Engineer: The target is DNA-binding protein HU-beta from Cereibacter: MTRLNKSDLVSTVAEKVGVSRLAVQTVLDEAVEQIANAVRCGDSITLTGFGSFKPRHRPARTGRNPRTGEAVAIPASTSIGFTPSRRGGV

The starting minibinder is: MDEELLEILKDEENTRRVVEEMDRETLEVAEMALGIGSPMLILMGAAMAAAANKVKSESDPEMRVMYFEIHEELRKSALEMIEELKNQ

Co-folded model of the target and the binder:
Amino acid sequence: MTRLNKSDLVSTVAEKVGVSRLAVQTVLDEAVEQIANAVRCGDSITLTGFGSFKPRHRPARTGRNPRTGEAVAIPASTSIGFTPSRRGGV
Amino acid sequence: MDEELLEILKDEENTRRVVEEMDRETLEVAEMALGIGSPMLILMGAAMAAAANKVKSESDPEMRVMYFEIHEELRKSALEMIEELKNQ
Repeated sequence: MTRLNKSDLVSTVAEKVGVSRLAVQTVLDEAVEQIANAVRCGDSITLTGFGSFKPRHRPARTGRNPRTGEAVAIPASTSIGFTPSRRGGV
Repeated sequence: MDEELLEILKDEENTRRVVEEMDRETLEVAEMALGIGSPMLILMGAAMAAAANKVKSESDPEMRVMYFEIHEELRKSALEMIEELKNQ
């Protein structure tokens, strides 16, 4: 019976930082939401010790419809880029 | 914004399928992160889990795309870090 799940990550973080699992989950949920909102608006967010999220411009390109093989123009878009902190690499 | 992904995430059944794949990817990172014991990888995996949960709970397809992209960027960065650790 498999017992590994996503909550094991939250529990591990909570133990390492000395706070409740609920506090960790709440912070992560709010952080993810604020990151998404900021990048959608063209802003960047830096989480010291973890990394930064910023808008990433993706140039227009040609893709392919996998069902038909037909070339599909993919317009330029803005997505999310993430750069990890160098200190956090361990 | 990825227009194909946006159209996919307008549909609730497709969104459920995308979240199922995100959850599988999160577990893959979690297993490696917990096995390595890297605090950074563990936190990245936890943030991936949070991003997947946000796609599941979000009703705005544009925000679903944003949360999906956060998950994907964290996954790519985590896998790169894992590869670097293997080459140490």

Analyst: Every structure and every effect on binding here comes from a computational prediction, and none is measured.

Engineer: The first variant is A50E+N53L+S77T. In the starting binder, our parent, A50 rests on target L28, N53 hydrogen-bonds to target K6, and S77 touches target F82. How does it fare?

Analyst: It is predicted to bind far worse, with no reliable placement on the target. A charge beside a leucine and the loss of a hydrogen bond are both plausible costs, though the edits cannot be separated.

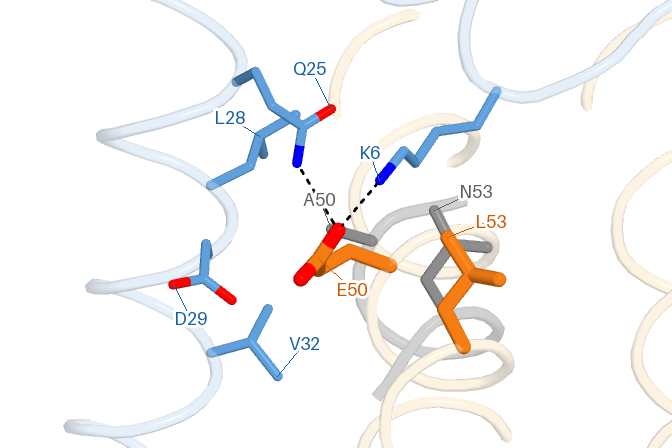
A50E and N53L near target K6, L28 and V32, with old side chains in gray, new ones in orange and target residues in blue. Each close-up shows one of several predicted models, with close polar atoms joined by dashes; some don't hold up in repeat predictions, and the text doesn't count them.

Engineer: What about K54A+L74G? Binder K54 touches target V32 and forms a salt bridge with E33, while binder L74 sits against the target's F50, F53 and F82.

Analyst: Predicted binding is far worse, and no convincing complex forms. Glycine offers that aromatic cluster no side chain and tends to loosen a helix, while alanine cannot make the salt bridge.

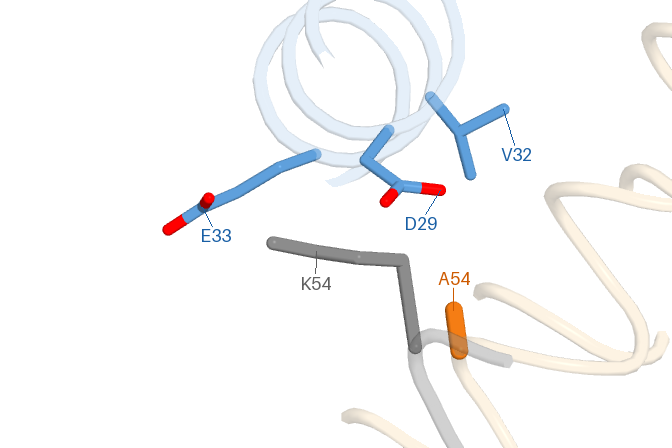
K54A beside target D29, V32 and E33.

Engineer: In D23W+A50M+M63Y, binder D23 starts out paired with target K6, A50 against target L28, and M63 against target A36 and R40.

Analyst: This one is also predicted to bind far worse. Its position on the target is uncertain, so I can only infer that the larger side chains crowd the interface or that the lost charge pair matters.

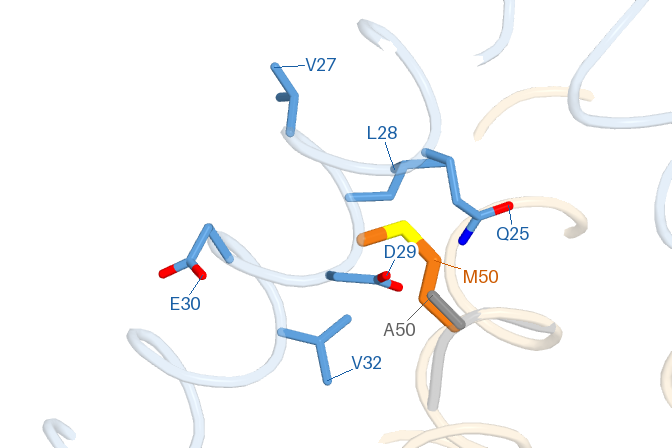
A50M laid onto the parent's pose, near target Q25, L28 and V32.

Engineer: And E62Q+M63W+Y67D? Binder E62 makes a salt bridge with target R40, M63 touches target A36 and R40, and Y67 covers target V32, E33 and A36.

Analyst: The prediction is far worse binding, without a dependable pose. Aspartate would replace a broad ring with a negative charge near target E33. That looks unfavorable, but the other edits could contribute.

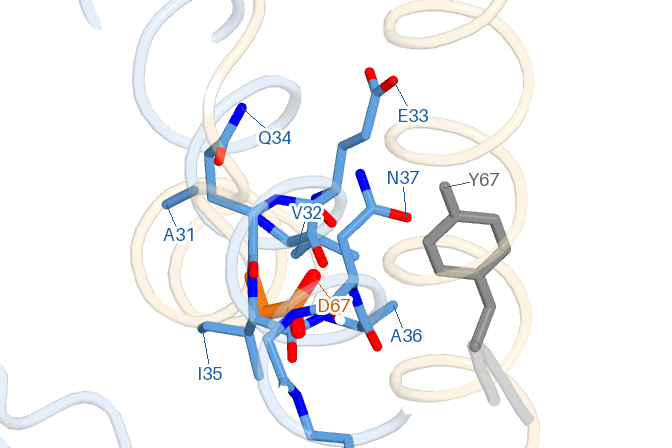
Y67D laid onto the parent's pose, near target V32, E33 and A36.

Engineer: Take P39L+E73F. Binder P39 has no lasting target contact. Binder E73 pairs with target R56 and lies along I80 and G81.

Analyst: Modelled binding is far worse, and the binder finds no clear seat. A rigid ring may fit poorly along this target strand, or losing proline may alter the start of the binder's third helix.

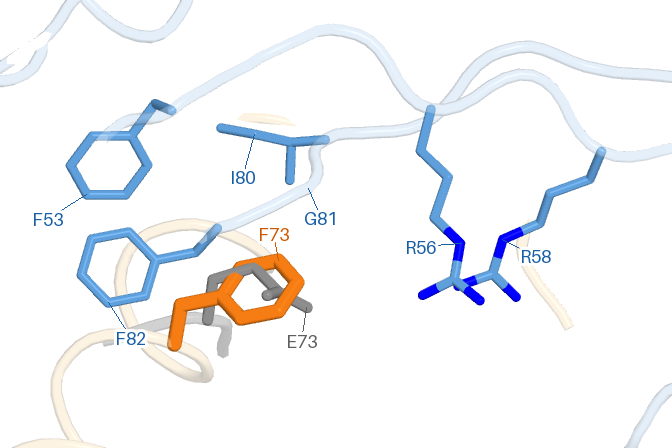
E73F near target R56, I80, G81 and F82.

Engineer: How about D23E+E31M+A51K? Binder D23 has its salt bridge to target K6, E31 leans on target L4, and A51 only grazes target V32.

Analyst: It is expected to bind far worse, with no trustworthy arrangement of the chains. D23E keeps its charge, so I would suspect the long, charged lysine near target V32, though nothing isolates it.

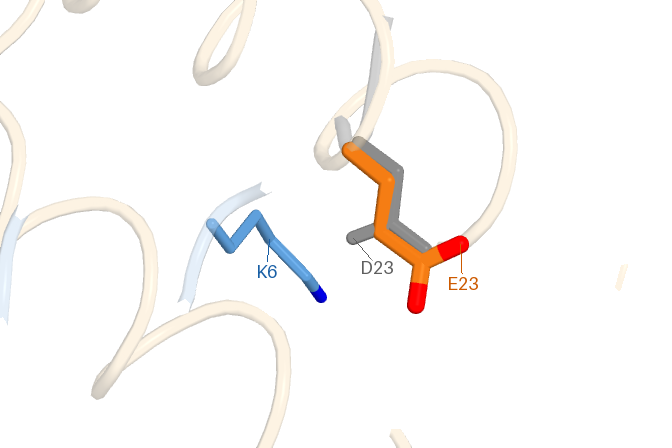
D23E laid onto the parent's pose, beside target K6.

Engineer: In the case of L27Y+M44P, binder L27 touches target N5, and M44 rests on target F50.

Analyst: The variant is predicted to bind worse, and its docking is uncertain. Proline within a helix removes a backbone hydrogen bond, so it may distort the segment facing target F50. The starting design remains the parent.

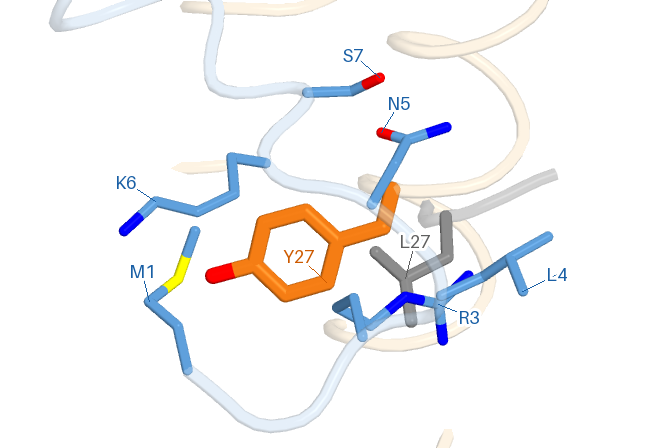
L27Y near target L4, N5 and K6.

Engineer: What happens with L34M+A47L+A49L? Binder L34 touches target L4, L9 and T12, A47 just brushes target V32, and A49 meets target K6.

Analyst: This variant is predicted to bind better and becomes the parent. Binder L47 reaches target L28 and F50, M34 touches target L4, D8 and L9, and L49 stays on target K6. Binder A46 also meets target L28, while the binder's T26, I42 and M63 lose their hold on target K6, T12 and A36, respectively. Filling nonpolar space at position 47 is an appealing explanation, but the gain belongs to the set.

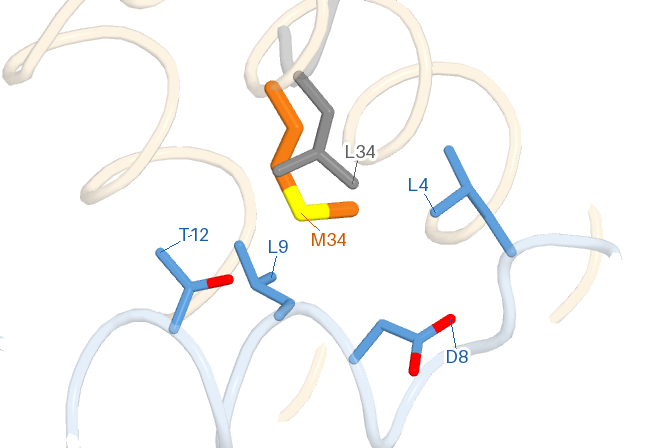
L34M against target L4, D8, L9 and T12.

Engineer: From that parent, consider L49A+K76E+S77A. Binder L49 touches target K6, K76 has no persistent partner, and S77 touches target F82.

Analyst: Predicted binding is about the same, so the parent stays. Binder A49 still meets target K6, A77 touches target F82 and P84, and E76 remains unengaged. Unless opposing effects cancel, leucine at 49 is dispensable and alanine suits position 77 about as well as serine.

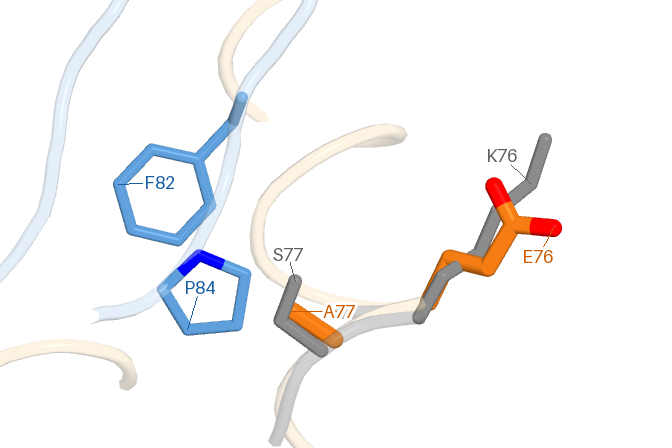
S77A and K76E, with target F82 and P84.

Engineer: What of L9F+P39D+E73Q? Neither binder L9 nor P39 keeps a target contact. Binder E73 pairs with target R56, touches G81 and F82, and hydrogen-bonds to the F82 backbone.

Analyst: The prediction is better binding, and all these edits carry forward. Binder D39 forms a salt bridge with target K16. Q73 gives up the one with target R56 but lies against I80 and F82, and binder L49 picks up target L9. Binder F9 makes no steady contact. The new charge pair may outweigh the lost one, though it is never tested alone.

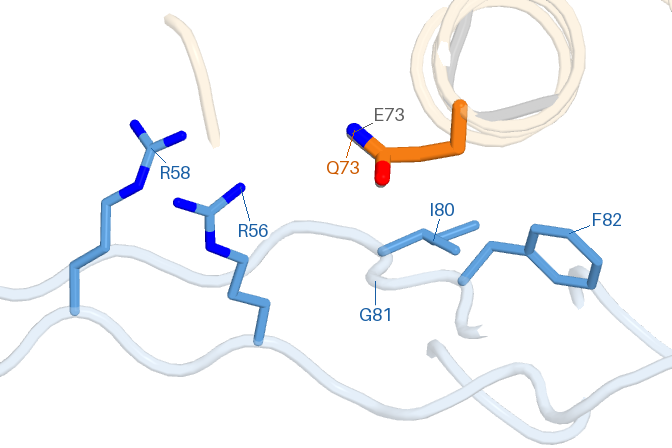
E73Q near target R56, I80 and F82.

Engineer: Now E31D+L47M+L74Y. Binder E31 touches target L4, L47 lies on target L28 and F50, and L74 meets target F50, F53 and F82.

Analyst: It is predicted to bind worse than the new parent. Binder D31 keeps target L4, but M47 shifts to target A31 and V32, and Y74 loses target F82. Binder M40 and L43 also come away from target F50. This suggests that the altered shapes disrupt packing around the phenylalanines.

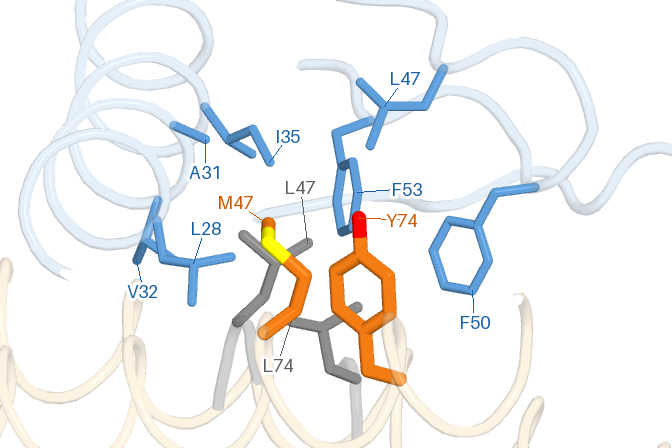
L74Y and L47M among target L28, V32, F50 and F53.

Engineer: And L27W+L47I+L74I? Binder L27 touches target N5 and K6, L47 has target L28 and F50, and L74 has the phenylalanine cluster.

Analyst: Worse binding is predicted. Binder W27 adds target L4 and I74 keeps the cluster, but I47 and its neighbor A46 both lose target L28. Isoleucine branches closer to the backbone than leucine and may not span the same space. Equally greasy side chains need not be interchangeable.

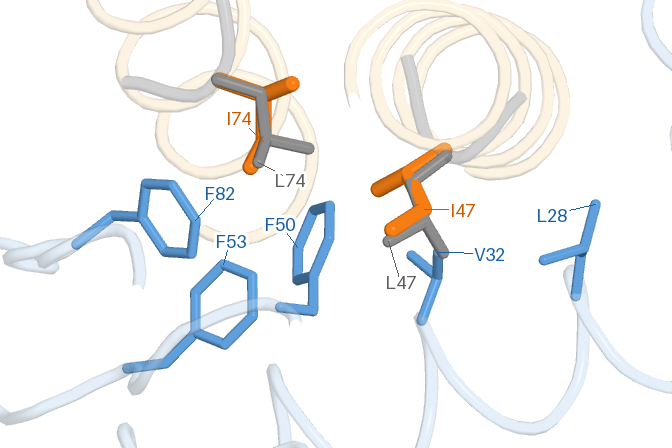
L74I and L47I near target L28, F50, F53 and F82.

Engineer: In Y67K+I70M+E84P, binder Y67 initially covers target V32, E33 and A36. I70 sits on target I35, A36 and I80, and E84 pairs with target R86.

Analyst: The modelled result is worse binding. Binder K67 gains a salt bridge to target E33 but leaves V32, M70 trades target A36 for V32 and F53, and P84 has no steady partner. Far from these edits, binder D23 and L27 lose target K6 and N5, respectively. The binder seems to shift, and the new charge pair does not make up for the rest.

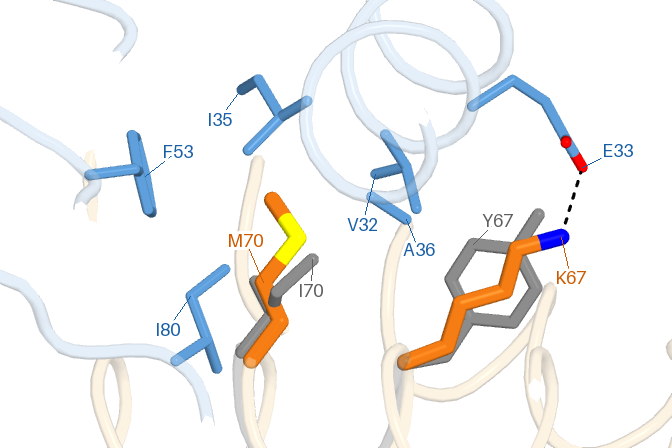
I70M and Y67K near target V32, E33, I35, A36 and I80.

Engineer: What does M40A+I70S do? Binder M40 lies against target F50 and P84, and I70 against target I35, A36 and I80.

Analyst: Computed binding is far worse, with no credible bound arrangement. Both edits shorten nonpolar side chains, probably leaving gaps, and serine puts a hydroxyl in greasy surroundings.

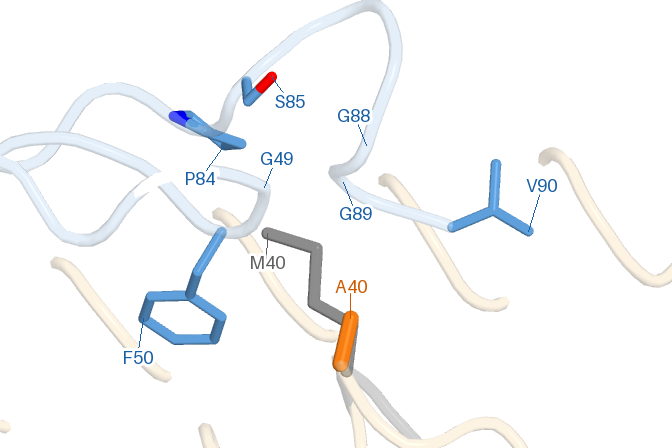
M40A near target F50 and P84.

Engineer: Consider M34Q+I42V. Binder M34 in this parent touches target L4, L9 and T12, while I42 only skims target L9, V13 and K16.

Analyst: That pair is predicted to bind worse. Binder V42 meets target T12, but Q34 leaves its patch and merely brushes target T2. Glutamine is about as long as methionine, so its polarity is the likelier problem.

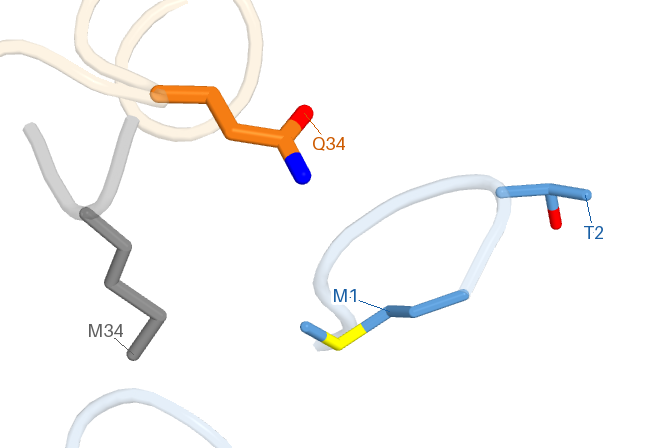
M34Q, with the old binder laid onto the new pose, near target M1 and T2.

Engineer: How does D23I+M34R+Q73E compare? Binder D23 pairs with target K6, M34 occupies that same patch, and Q73 touches target I80 and F82.

Analyst: It too comes out worse in predicted binding. Binder I23 touches target K6 without a salt bridge. R34 keeps target L4 but leaves L9 and T12, hydrogen-bonding to the backbone of target M1 and T2. Binder E73 regains target R56, evidently without offsetting the other changes. As with glutamine, a polar residue at 34 seems to turn away from the patch.

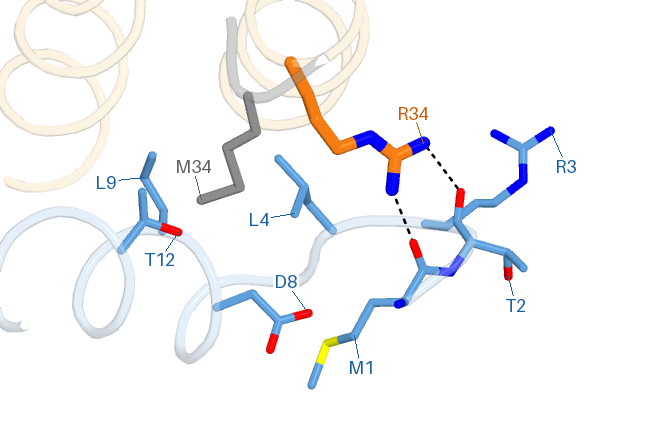
M34R near target M1, T2, L4, L9 and T12.

Engineer: Take E69K+S77Y. Binder E69 touches target S79 and hydrogen-bonds to the backbone of I80. Binder S77 touches target F82.

Analyst: The variant is predicted to bind far worse. Binder K69 touches target I80 without the hydrogen bond, and Y77 lies on target F82 and P84. Those contacts hardly explain so large a drop. Crowding by tyrosine, or added positive charge facing a basic protein, might contribute.

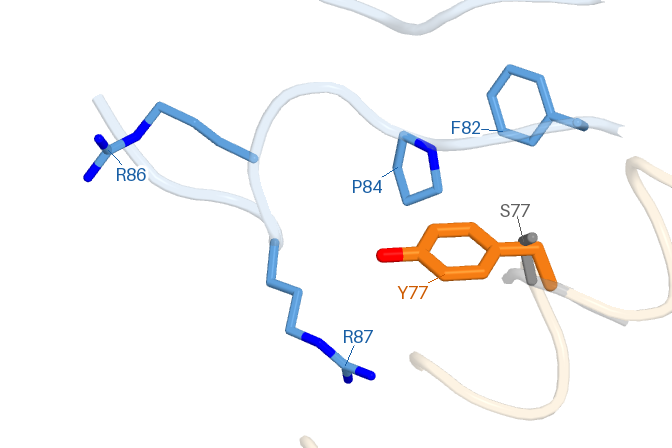
S77Y near target F82, P84 and R86.

Engineer: What about K54W+K56E+I70G? Binder K54 pairs with target E33, K56 sits near the like-charged target K6, and I70 rests on target I35, A36 and I80.

Analyst: Far worse binding is predicted, and no pose is dependable. Any relief of repulsion at 56 is probably overwhelmed by losing the salt bridge and the isoleucine's packing.

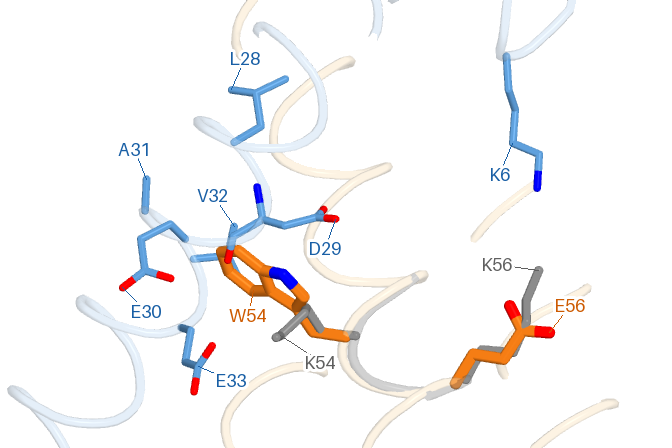
K54W and K56E laid onto the parent's pose, near target K6, V32 and E33.

Engineer: And T15V+G45A? Binder T15 has no steady target contact, and G45 only just reaches target L9.

Analyst: This variant is predicted to bind better and replaces the parent. Binder A45 settles against target L9, while V15 stays clear of the target. Binder K54 gains target V32, and E69 loses its hydrogen bond to target I80. The added methyl may fill a small gap and steady the helix, though valine could help through the binder's own fold.

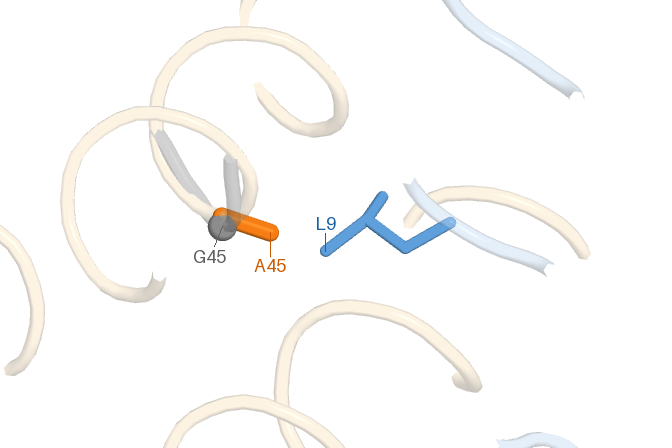
G45A beside target L9.

Engineer: Which design is best overall?

Analyst: That one, carrying L9F+T15V+L34M+P39D+G45A+A47L+A49L+E73Q. It is predicted to bind far better than the start, with a confidently modelled interface. Its sequence is: MDEELLEIFKDEENVRRVVEEMDRETLEVAEMAMGIGSDMLILMAALMLAAANKVKSESDPEMRVMYFEIHEQLRKSALEMIEELKNQ

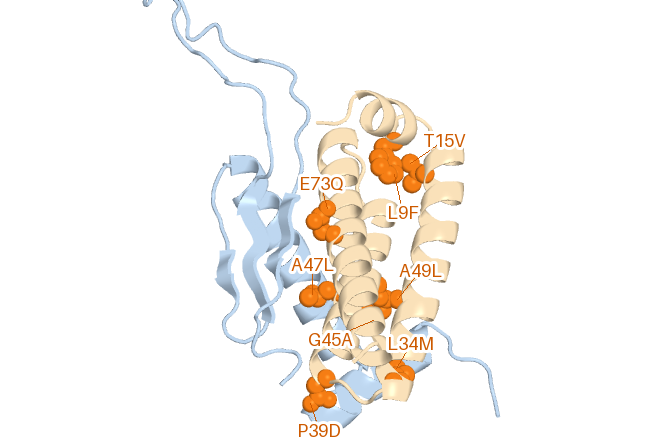
The whole final complex, with the target pale blue, the binder pale orange and side chains that differ from the start as orange spheres.

Engineer: So what does this target want from a binder?

Analyst: The predictions favor close nonpolar packing, although the edits come in groups and each preference is an inference. Binder M40, L43, M44, L47 and L74 gather around target F50, with L47 extending to target L28 and L74 to target F53 and F82. Binder Y67 and I70 cover the target helix from V32 to A36. Target L9 is served by a nonpolar residue at binder 34 and alanine at 45. Small side chains appear to suit binder 50 and 77.

Around that core, the favored design pairs binder D23, D39 and K54 with target K6, K16 and E33, respectively, and sets binder Q73 along the target's I80 to F82 strand. The predictions argue against shrinking binder 70 or 74, replacing leucine at 47 or 74 with near relatives, making 34 polar, putting proline inside a contact helix, or giving up nonpolar packing for an extra salt bridge.